Designing a minibinder against a TetR family regulator

The target is a TetR family transcriptional regulator from Bacillota, possibly just one domain of it.

Target sequence: MRRKNLDHELIQGYIEEALFKLMEKKDFEKISVGEIAEVAGVHRATFYRHFTSKEDVVVQYLSNLLTSSQDQALLKINFKAYILPVFQTLYDHKREMLCIHHAHLSSLLSHVLEDYFDFHELSLPTEKQSHLDQEDYAMAYRIGGIYFCLVLWLCHDMGETPEEMAQMAASL

Starting binder, 83 residues: VTDAALREGKELLRERLRRAKRGFRDDPEAMARFRREIRAAYEVFARYRRARGYSEADLQEFLRDADEFSDEEFLDTVEGFLA

Computed backbone of the complex, before any changes:
Amino acid sequence: MRRKNLDHELIQGYIEEALFKLMEKKDFEKISVGEIAEVAGVHRATFYRHFTSKEDVVVQYLSNLLTSSQDQALLKINFKAYILPVFQTLYDHKREMLCIHHAHLSSLLSHVLEDYFDFHELSLPTEKQSHLDQEDYAMAYRIGGIYFCLVLWLCHDMGETPEEMAQMAASL
Amino acid sequence: VTDAALREGKELLRERLRRAKRGFRDDPEAMARFRREIRAAYEVFARYRRARGYSEADLQEFLRDADEFSDEEFLDTVEGFLA
């Protein structure tokens, strides 16, 4: 029985929407957990059951959007096809992405991208042996480049299409 | 502190949570000790969330809000955090 999981996701969705509604009206810095809870129709205690802070709401929102579902083999074979879903997903949520950008929270995307590319498993081994080669550093370079391309895209109100973004990222 | 160490710390606190839930109405001093333990744990966990934007102000907001919670509301909040 997974009714508790469905209720959990619904409550998280109410809190997320409440936060984005408030972000359209006032500075993120001035938004309180109490205000978010009130708009979401939940108690403050319920907010803290799900999130540690208002920033955590944004982090979990982004992490859930960019859950890696791609075949990692595409990373080597067809990078454009690998990265296009990232741009498409962010574009489909343009309203929220622009809210996050205007709140100066775009740096949270870097951590989500690291998880998406499974960067910590590829580049920062916990094993004894690891002398990283040029390919390892090339991937780190590419992830960093994609992050700043996303920031530029946000700065220009996401004017390029996801296809244009994926094509540019694949050419770099 | 690793993610594994954080998971182990949360598991140890879950047993203390179960004990608090069974007895908080009958033992106010045990509940007060539990609230202090949880406050200390939240301060430790906050250190590992700074990279994701968790600030000292966010911690203090939680602690102020939690001071206003009933014992039942507080236990419910902690149950979600430790889940």

The target site is mostly helical. It includes charged Arg44, Arg49, Glu55 and Asp56, nonpolar Val33 and Ala45, aromatic Tyr48, and a loop carrying Thr52 and Ser53. All structures and binding effects here are computed, not measured in a laboratory. Each trial mutates the best binder so far, the current lead, and is compared with it.

What do D76R and G80I do in the binder's fourth helix? Asp76 forms a salt bridge with target Arg49, which Gly80 only grazes.

Result: The pair is predicted to weaken binding sharply, leaving no reliable pose. Arg76 probably repels target Arg49, though the bulk of Ile80 may also matter.

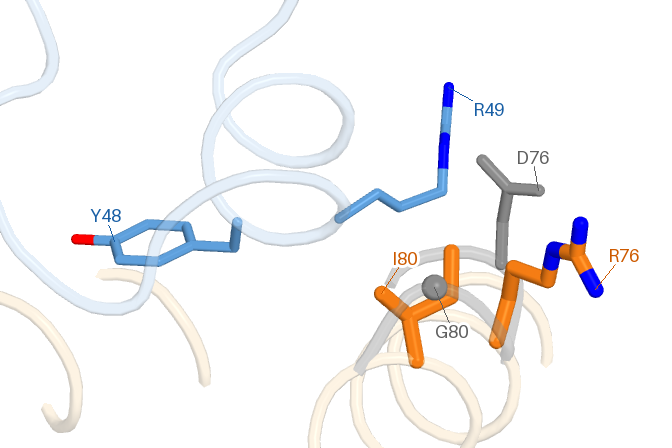
D76R and G80I near target Tyr48 and Arg49, with old side chains gray, new ones orange and target residues blue. Each close-up shows one of several predicted models, with close polar atoms joined by dashes; only those that persist from model to model count as bonds in the text.

How do F62Y and T77A fare? Phe62 and Thr77 rest against target Tyr48, and Thr77 hydrogen-bonds to the backbone of target Ala45.

Result: This design comes out ahead in the prediction and becomes the current lead. Tyr62 keeps the aromatic contact, Ala77 sits against target Ala45, and binder Glu73 reaches target His43. A smaller residue at 77 may fit more snugly, but either mutation could be responsible.

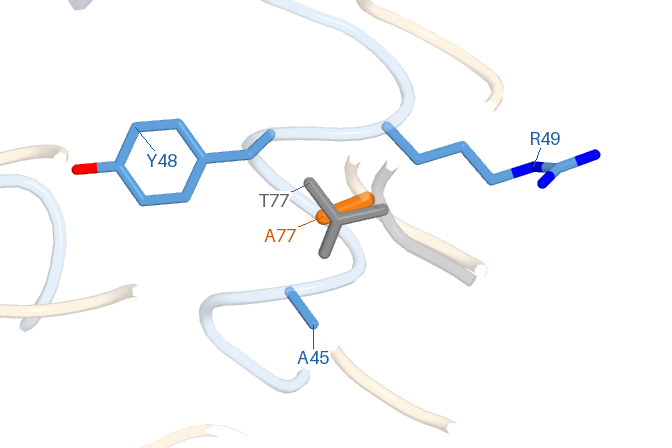
T77A beside target Ala45, Tyr48 and Arg49.

What follows from Y62N and F69N? Tyr62 touches target Tyr48, while Phe69, in a loop, lies against target His43, Arg44, Ala45 and Tyr48.

Result: The variant falls far behind in the prediction, with no dependable placement. Small polar amides probably cannot replace the rings' broad contact.

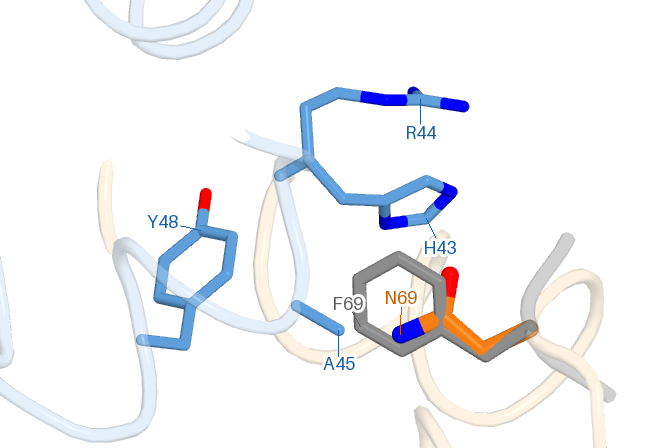
F69N laid onto the earlier pose, with target His43, Arg44, Ala45 and Tyr48.

What about D58L with A77F? Asp58, in the third helix, contacts target Ser53, and Ala77 meets target Ala45.

Result: Predicted binding is much weaker, and the complex becomes uncertain. Phenylalanine may crowd the space alanine filled, and leucine may suit its polar surroundings poorly.

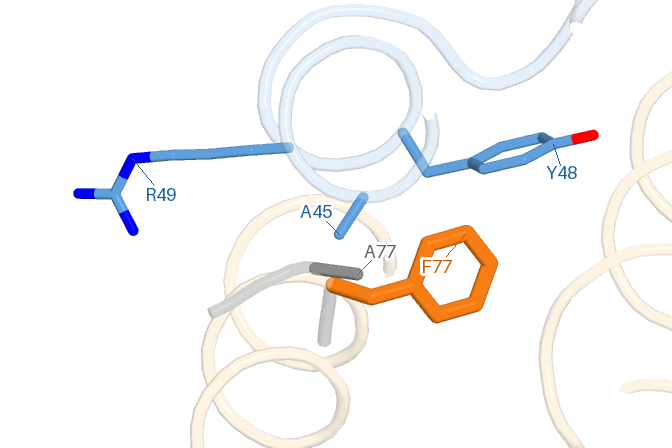
A77F laid onto the earlier pose, with target Ala45, Tyr48 and Arg49.

How does the binder respond to E68N and F69Y? Glu68 forms a salt bridge with target Arg44, and Phe69 covers target His43, Arg44, Ala45 and Tyr48.

Result: It comes out far behind in the prediction and finds no convincing pose. The lost charge, an awkwardly placed hydroxyl, or both could be the cause.

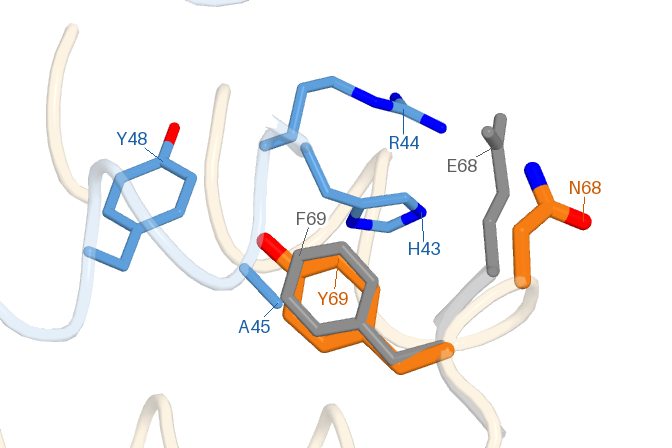
F69Y and E68N laid onto the earlier pose, with target His43, Arg44, Ala45 and Tyr48.

Where do D58E and E79K take the design? Asp58 touches target Ser53, and Glu79, in the fourth helix, pairs with target Arg49.

Result: They are predicted to weaken binding greatly, with no trustworthy arrangement. Lys79 likely turns attraction into repulsion, while Glu58 retains a negative charge near target Glu55.

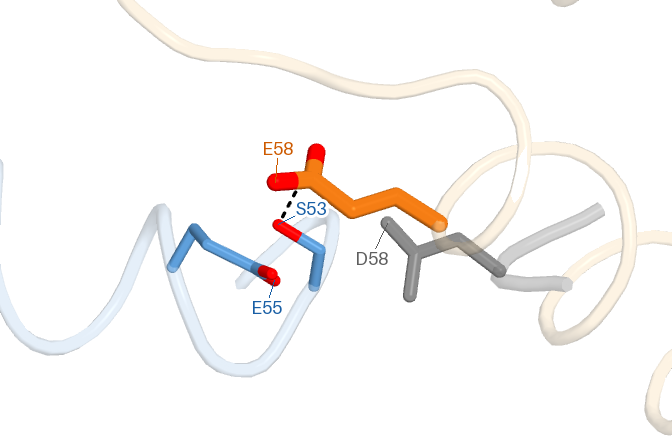
D58E beside target Ser53 and Glu55.

What happens with Y54W and D65E? Tyr54, in a loop, brushes target Thr52 and Ser53. Asp65 forms a salt bridge with target Arg44 and a hydrogen bond with target Tyr48.

Result: The prediction puts this pair far behind and cannot place it reliably. Glutamate keeps the charge but may overreach those partners, and tryptophan may be too large.

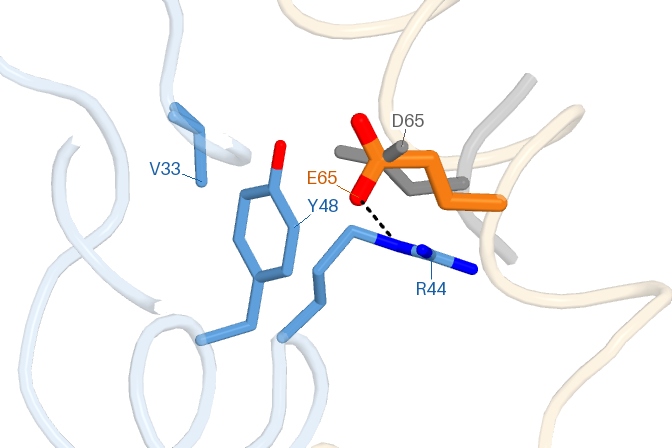
D65E near target Val33, Arg44 and Tyr48.

What is the effect of R49Y and E79Q? The binder's Arg49, in its second helix, has no persistent partner, while Glu79 forms a salt bridge with the target's Arg49.

Result: The mutations are predicted to weaken binding. Tyr49 also lacks a partner, binder Glu73 meets target Ala45, and Gln79 hydrogen-bonds to target Arg49. That neutral bond may be a poor substitute for a charge pair.

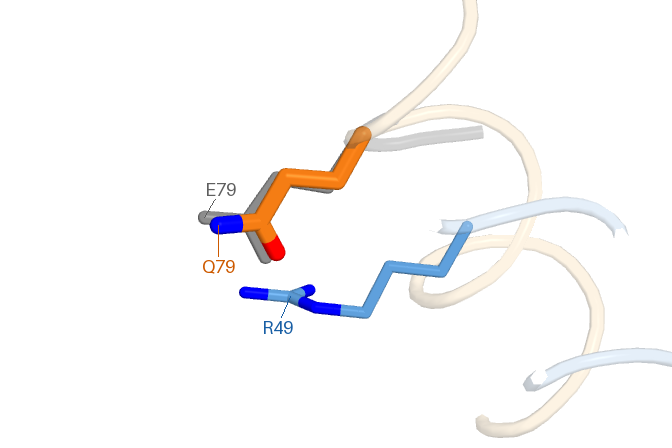
E79Q beside target Arg49.

How do E61I and E68D play out in the third helix? Glu61 touches target Val33 and hydrogen-bonds to its backbone, and Glu68 pairs with target Arg44.

Result: The design drops far behind in the prediction, its position unresolved. Isoleucine's side chain cannot hydrogen-bond, and aspartate may fall short of the arginine.

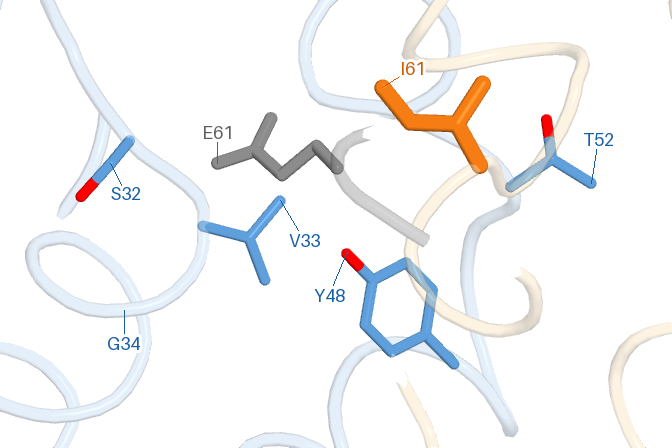
E61I laid onto the earlier pose, with target Ser32, Val33, Gly34, Tyr48 and Thr52.

What comes of E61Q and E79Y? Glu61 engages the backbone of target Val33, and Glu79 the charge of target Arg49.

Result: Binding is predicted to weaken severely, and no credible pose emerges. Both acids are lost, and glutamine probably accepts a backbone hydrogen bond less well than glutamate.

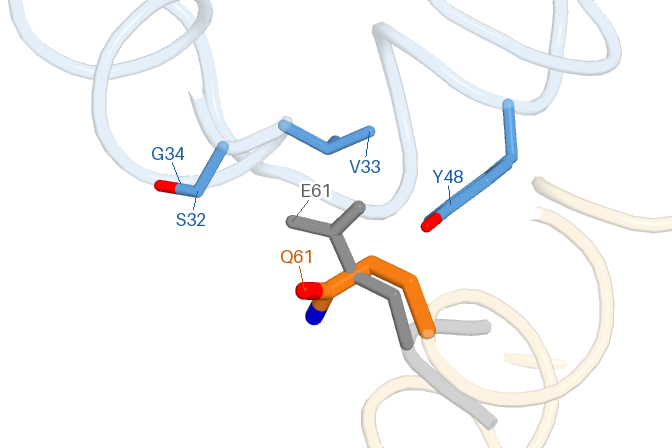
E61Q near target Ser32, Val33, Gly34 and Tyr48.

What do D58S and D76E bring? Asp58 contacts target Ser53, and Asp76 holds target Arg49 through a salt bridge and a backbone hydrogen bond.

Result: They are predicted to strengthen binding, and both enter the current lead. Ser58 hydrogen-bonds to target Glu55, while Glu76 lies against target Ala45 and Arg49 and hydrogen-bonds to target Thr46. Binder Arg49 now bonds with target Thr52 and Asp56, and binder Tyr54 meets target Glu55. Relief of repulsion at 58 and longer reach at 76 are both plausible reasons.

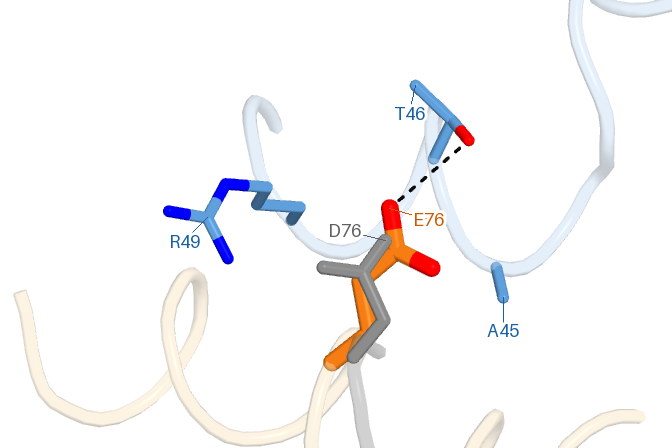
D76E beside target Ala45, Thr46 and Arg49.

How do D65E and F69L compare? Asp65 bonds with target Arg44 and Tyr48, and Phe69 rests on both, plus target His43 and Ala45.

Result: This variant lands far behind in the prediction, without a dependable pose. Charge and hydrophobicity are preserved, which suggests that shape matters at one or both positions.

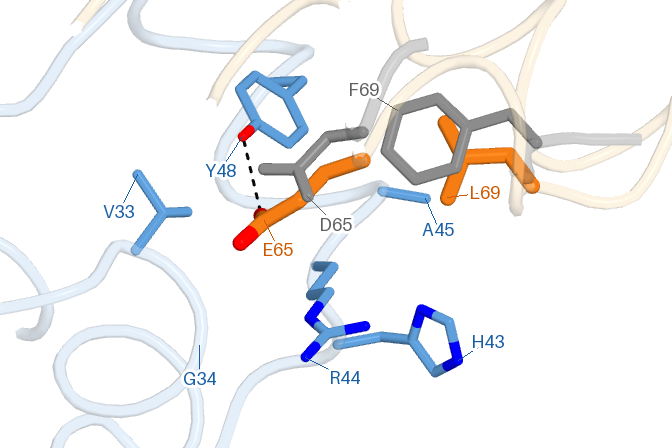
D65E and F69L near target Val33, Gly34, His43, Arg44, Ala45 and Tyr48.

What changes with Y54Q and E61Q? Tyr54 now lies across target Glu55, Asp56, Val59 and Leu108, and Glu61 bonds to the backbone of target Val33.

Result: Predicted binding weakens steeply, and the placement is uncertain. Glutamine probably replaces neither the ring's surface nor the acid's charge.

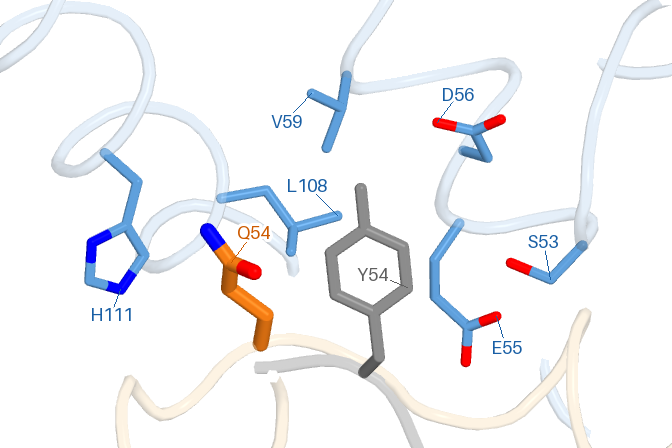
Y54Q laid onto the earlier pose, with target Ser53, Glu55, Asp56, Val59, Leu108 and His111.

What about L13G and L59A, in the first and third helices? Neither leucine touches the target consistently.

Result: The design comes out ahead in the prediction and takes over as the current lead. Neither new residue gains a partner, and binder Gly80 loses a backbone hydrogen bond to target Arg49. The contacts do not explain the gain.

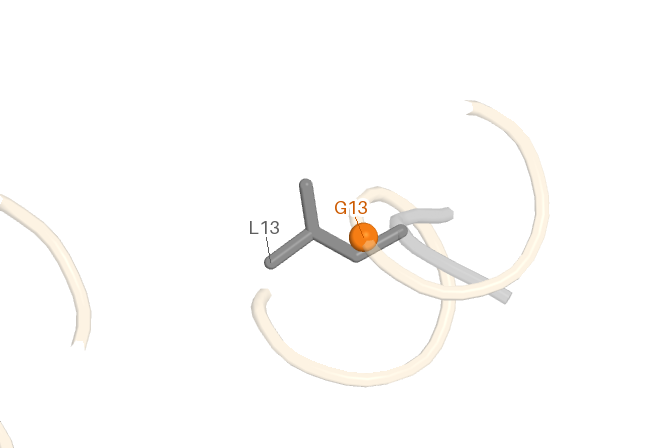
L13G, with no target residue close enough to draw.

How do Y62T and F69E affect the interface? Both rings touch target Tyr48, and Phe69 also meets target Arg44 and Ala45.

Result: The pair is predicted to weaken binding heavily. Thr62 still touches target Tyr48 and hydrogen-bonds to the backbone of target Thr52, but Glu69 only skims target Arg44 and Ala45. Binder Arg49 and Glu76 also lose bonds, to target Asp56 and Thr46 respectively. The new contacts apparently cannot make up for the lost aromatic surface.

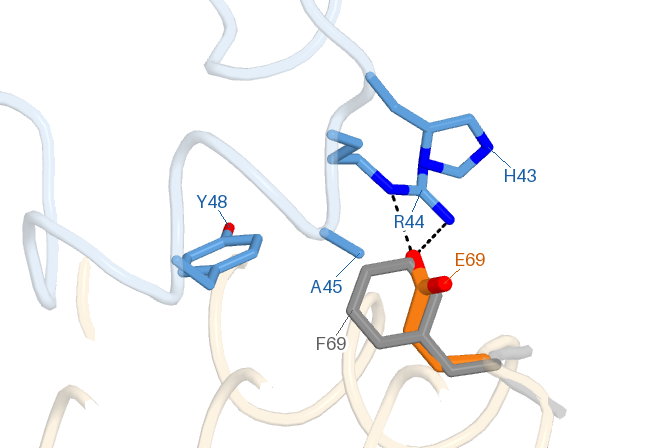
F69E near target His43, Arg44, Ala45 and Tyr48.

What do A32R and A51G do in the second helix? Neither alanine has a lasting target contact.

Result: The variant comes out about level in the prediction, so the current lead stays. Neither new residue engages the target. Binder Arg52 gains bonds to target His111 and Glu114, while binder Arg49 loses its salt bridge to target Asp56, changes that may offset each other.

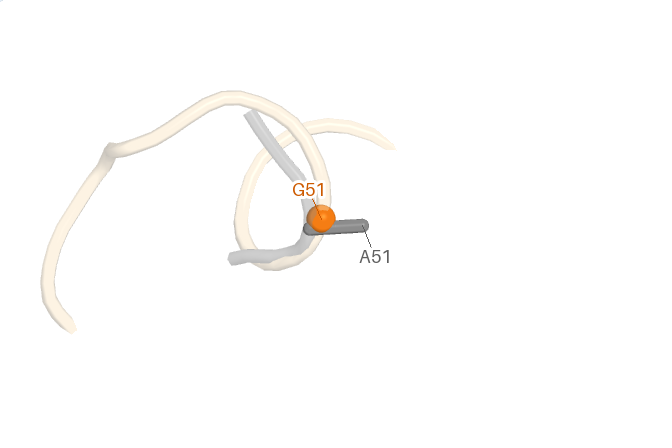
A51G, with no target residue close enough to draw.

How do D3N and G53M turn out? Asp3, in the first helix, grazes target Leu124, and Gly53, in a loop, lightly touches target Glu55, Ser107 and Leu108.

Result: They come out behind in the prediction. Asn3 has no regular partner. Met53 reaches target Val59 and His111, but binder Arg49 loses its bonds to target Thr52 and Asp56. Replacing the flexible glycine may shift the loop at a net cost.

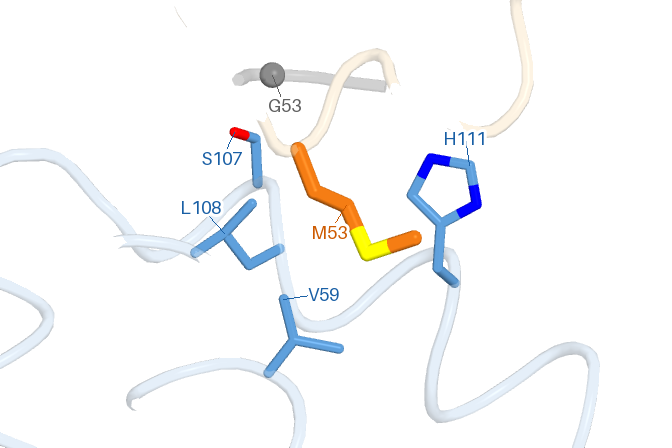
G53M near target Val59, Ser107, Leu108 and His111.

The best design overall carries L13G, D58S, L59A, F62Y, D76E and T77A. It comes out far ahead of the start in the prediction, with a confidently modelled interface.

Final sequence: VTDAALREGKELGRERLRRAKRGFRDDPEAMARFRREIRAAYEVFARYRRARGYSEASAQEYLRDADEFSDEEFLEAVEGFLA

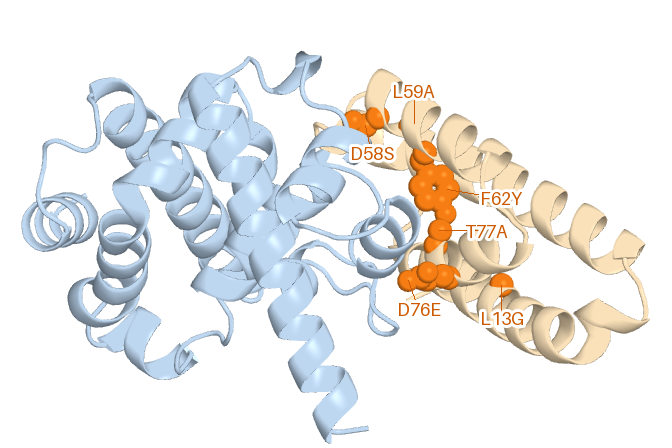
The final complex, with the target pale blue, the binder pale orange and side chains that differ from the start as orange spheres.

Because mutations came in pairs, preferences at single positions are inferences. The predictions favor an aromatic center, with binder Tyr62 and Phe69 against target Tyr48, and binder Tyr54 against target Val59 and Leu108. Around it they favor acids: Asp65 and Glu68 for target Arg44, Glu76 and Glu79 for target Arg49, and Glu61 for the backbone of target Val33. The target's acidic patch suits hydrogen-bond donors, with binder Ser58 at target Glu55 and binder Arg49 at target Asp56. Small residues appear to suit binder positions 53 and 77. The changes to avoid are positive charges facing target Arg49, neutralizing the interface acids other than Asp58, lengthening Asp65, and replacing Phe69, even with tyrosine or leucine.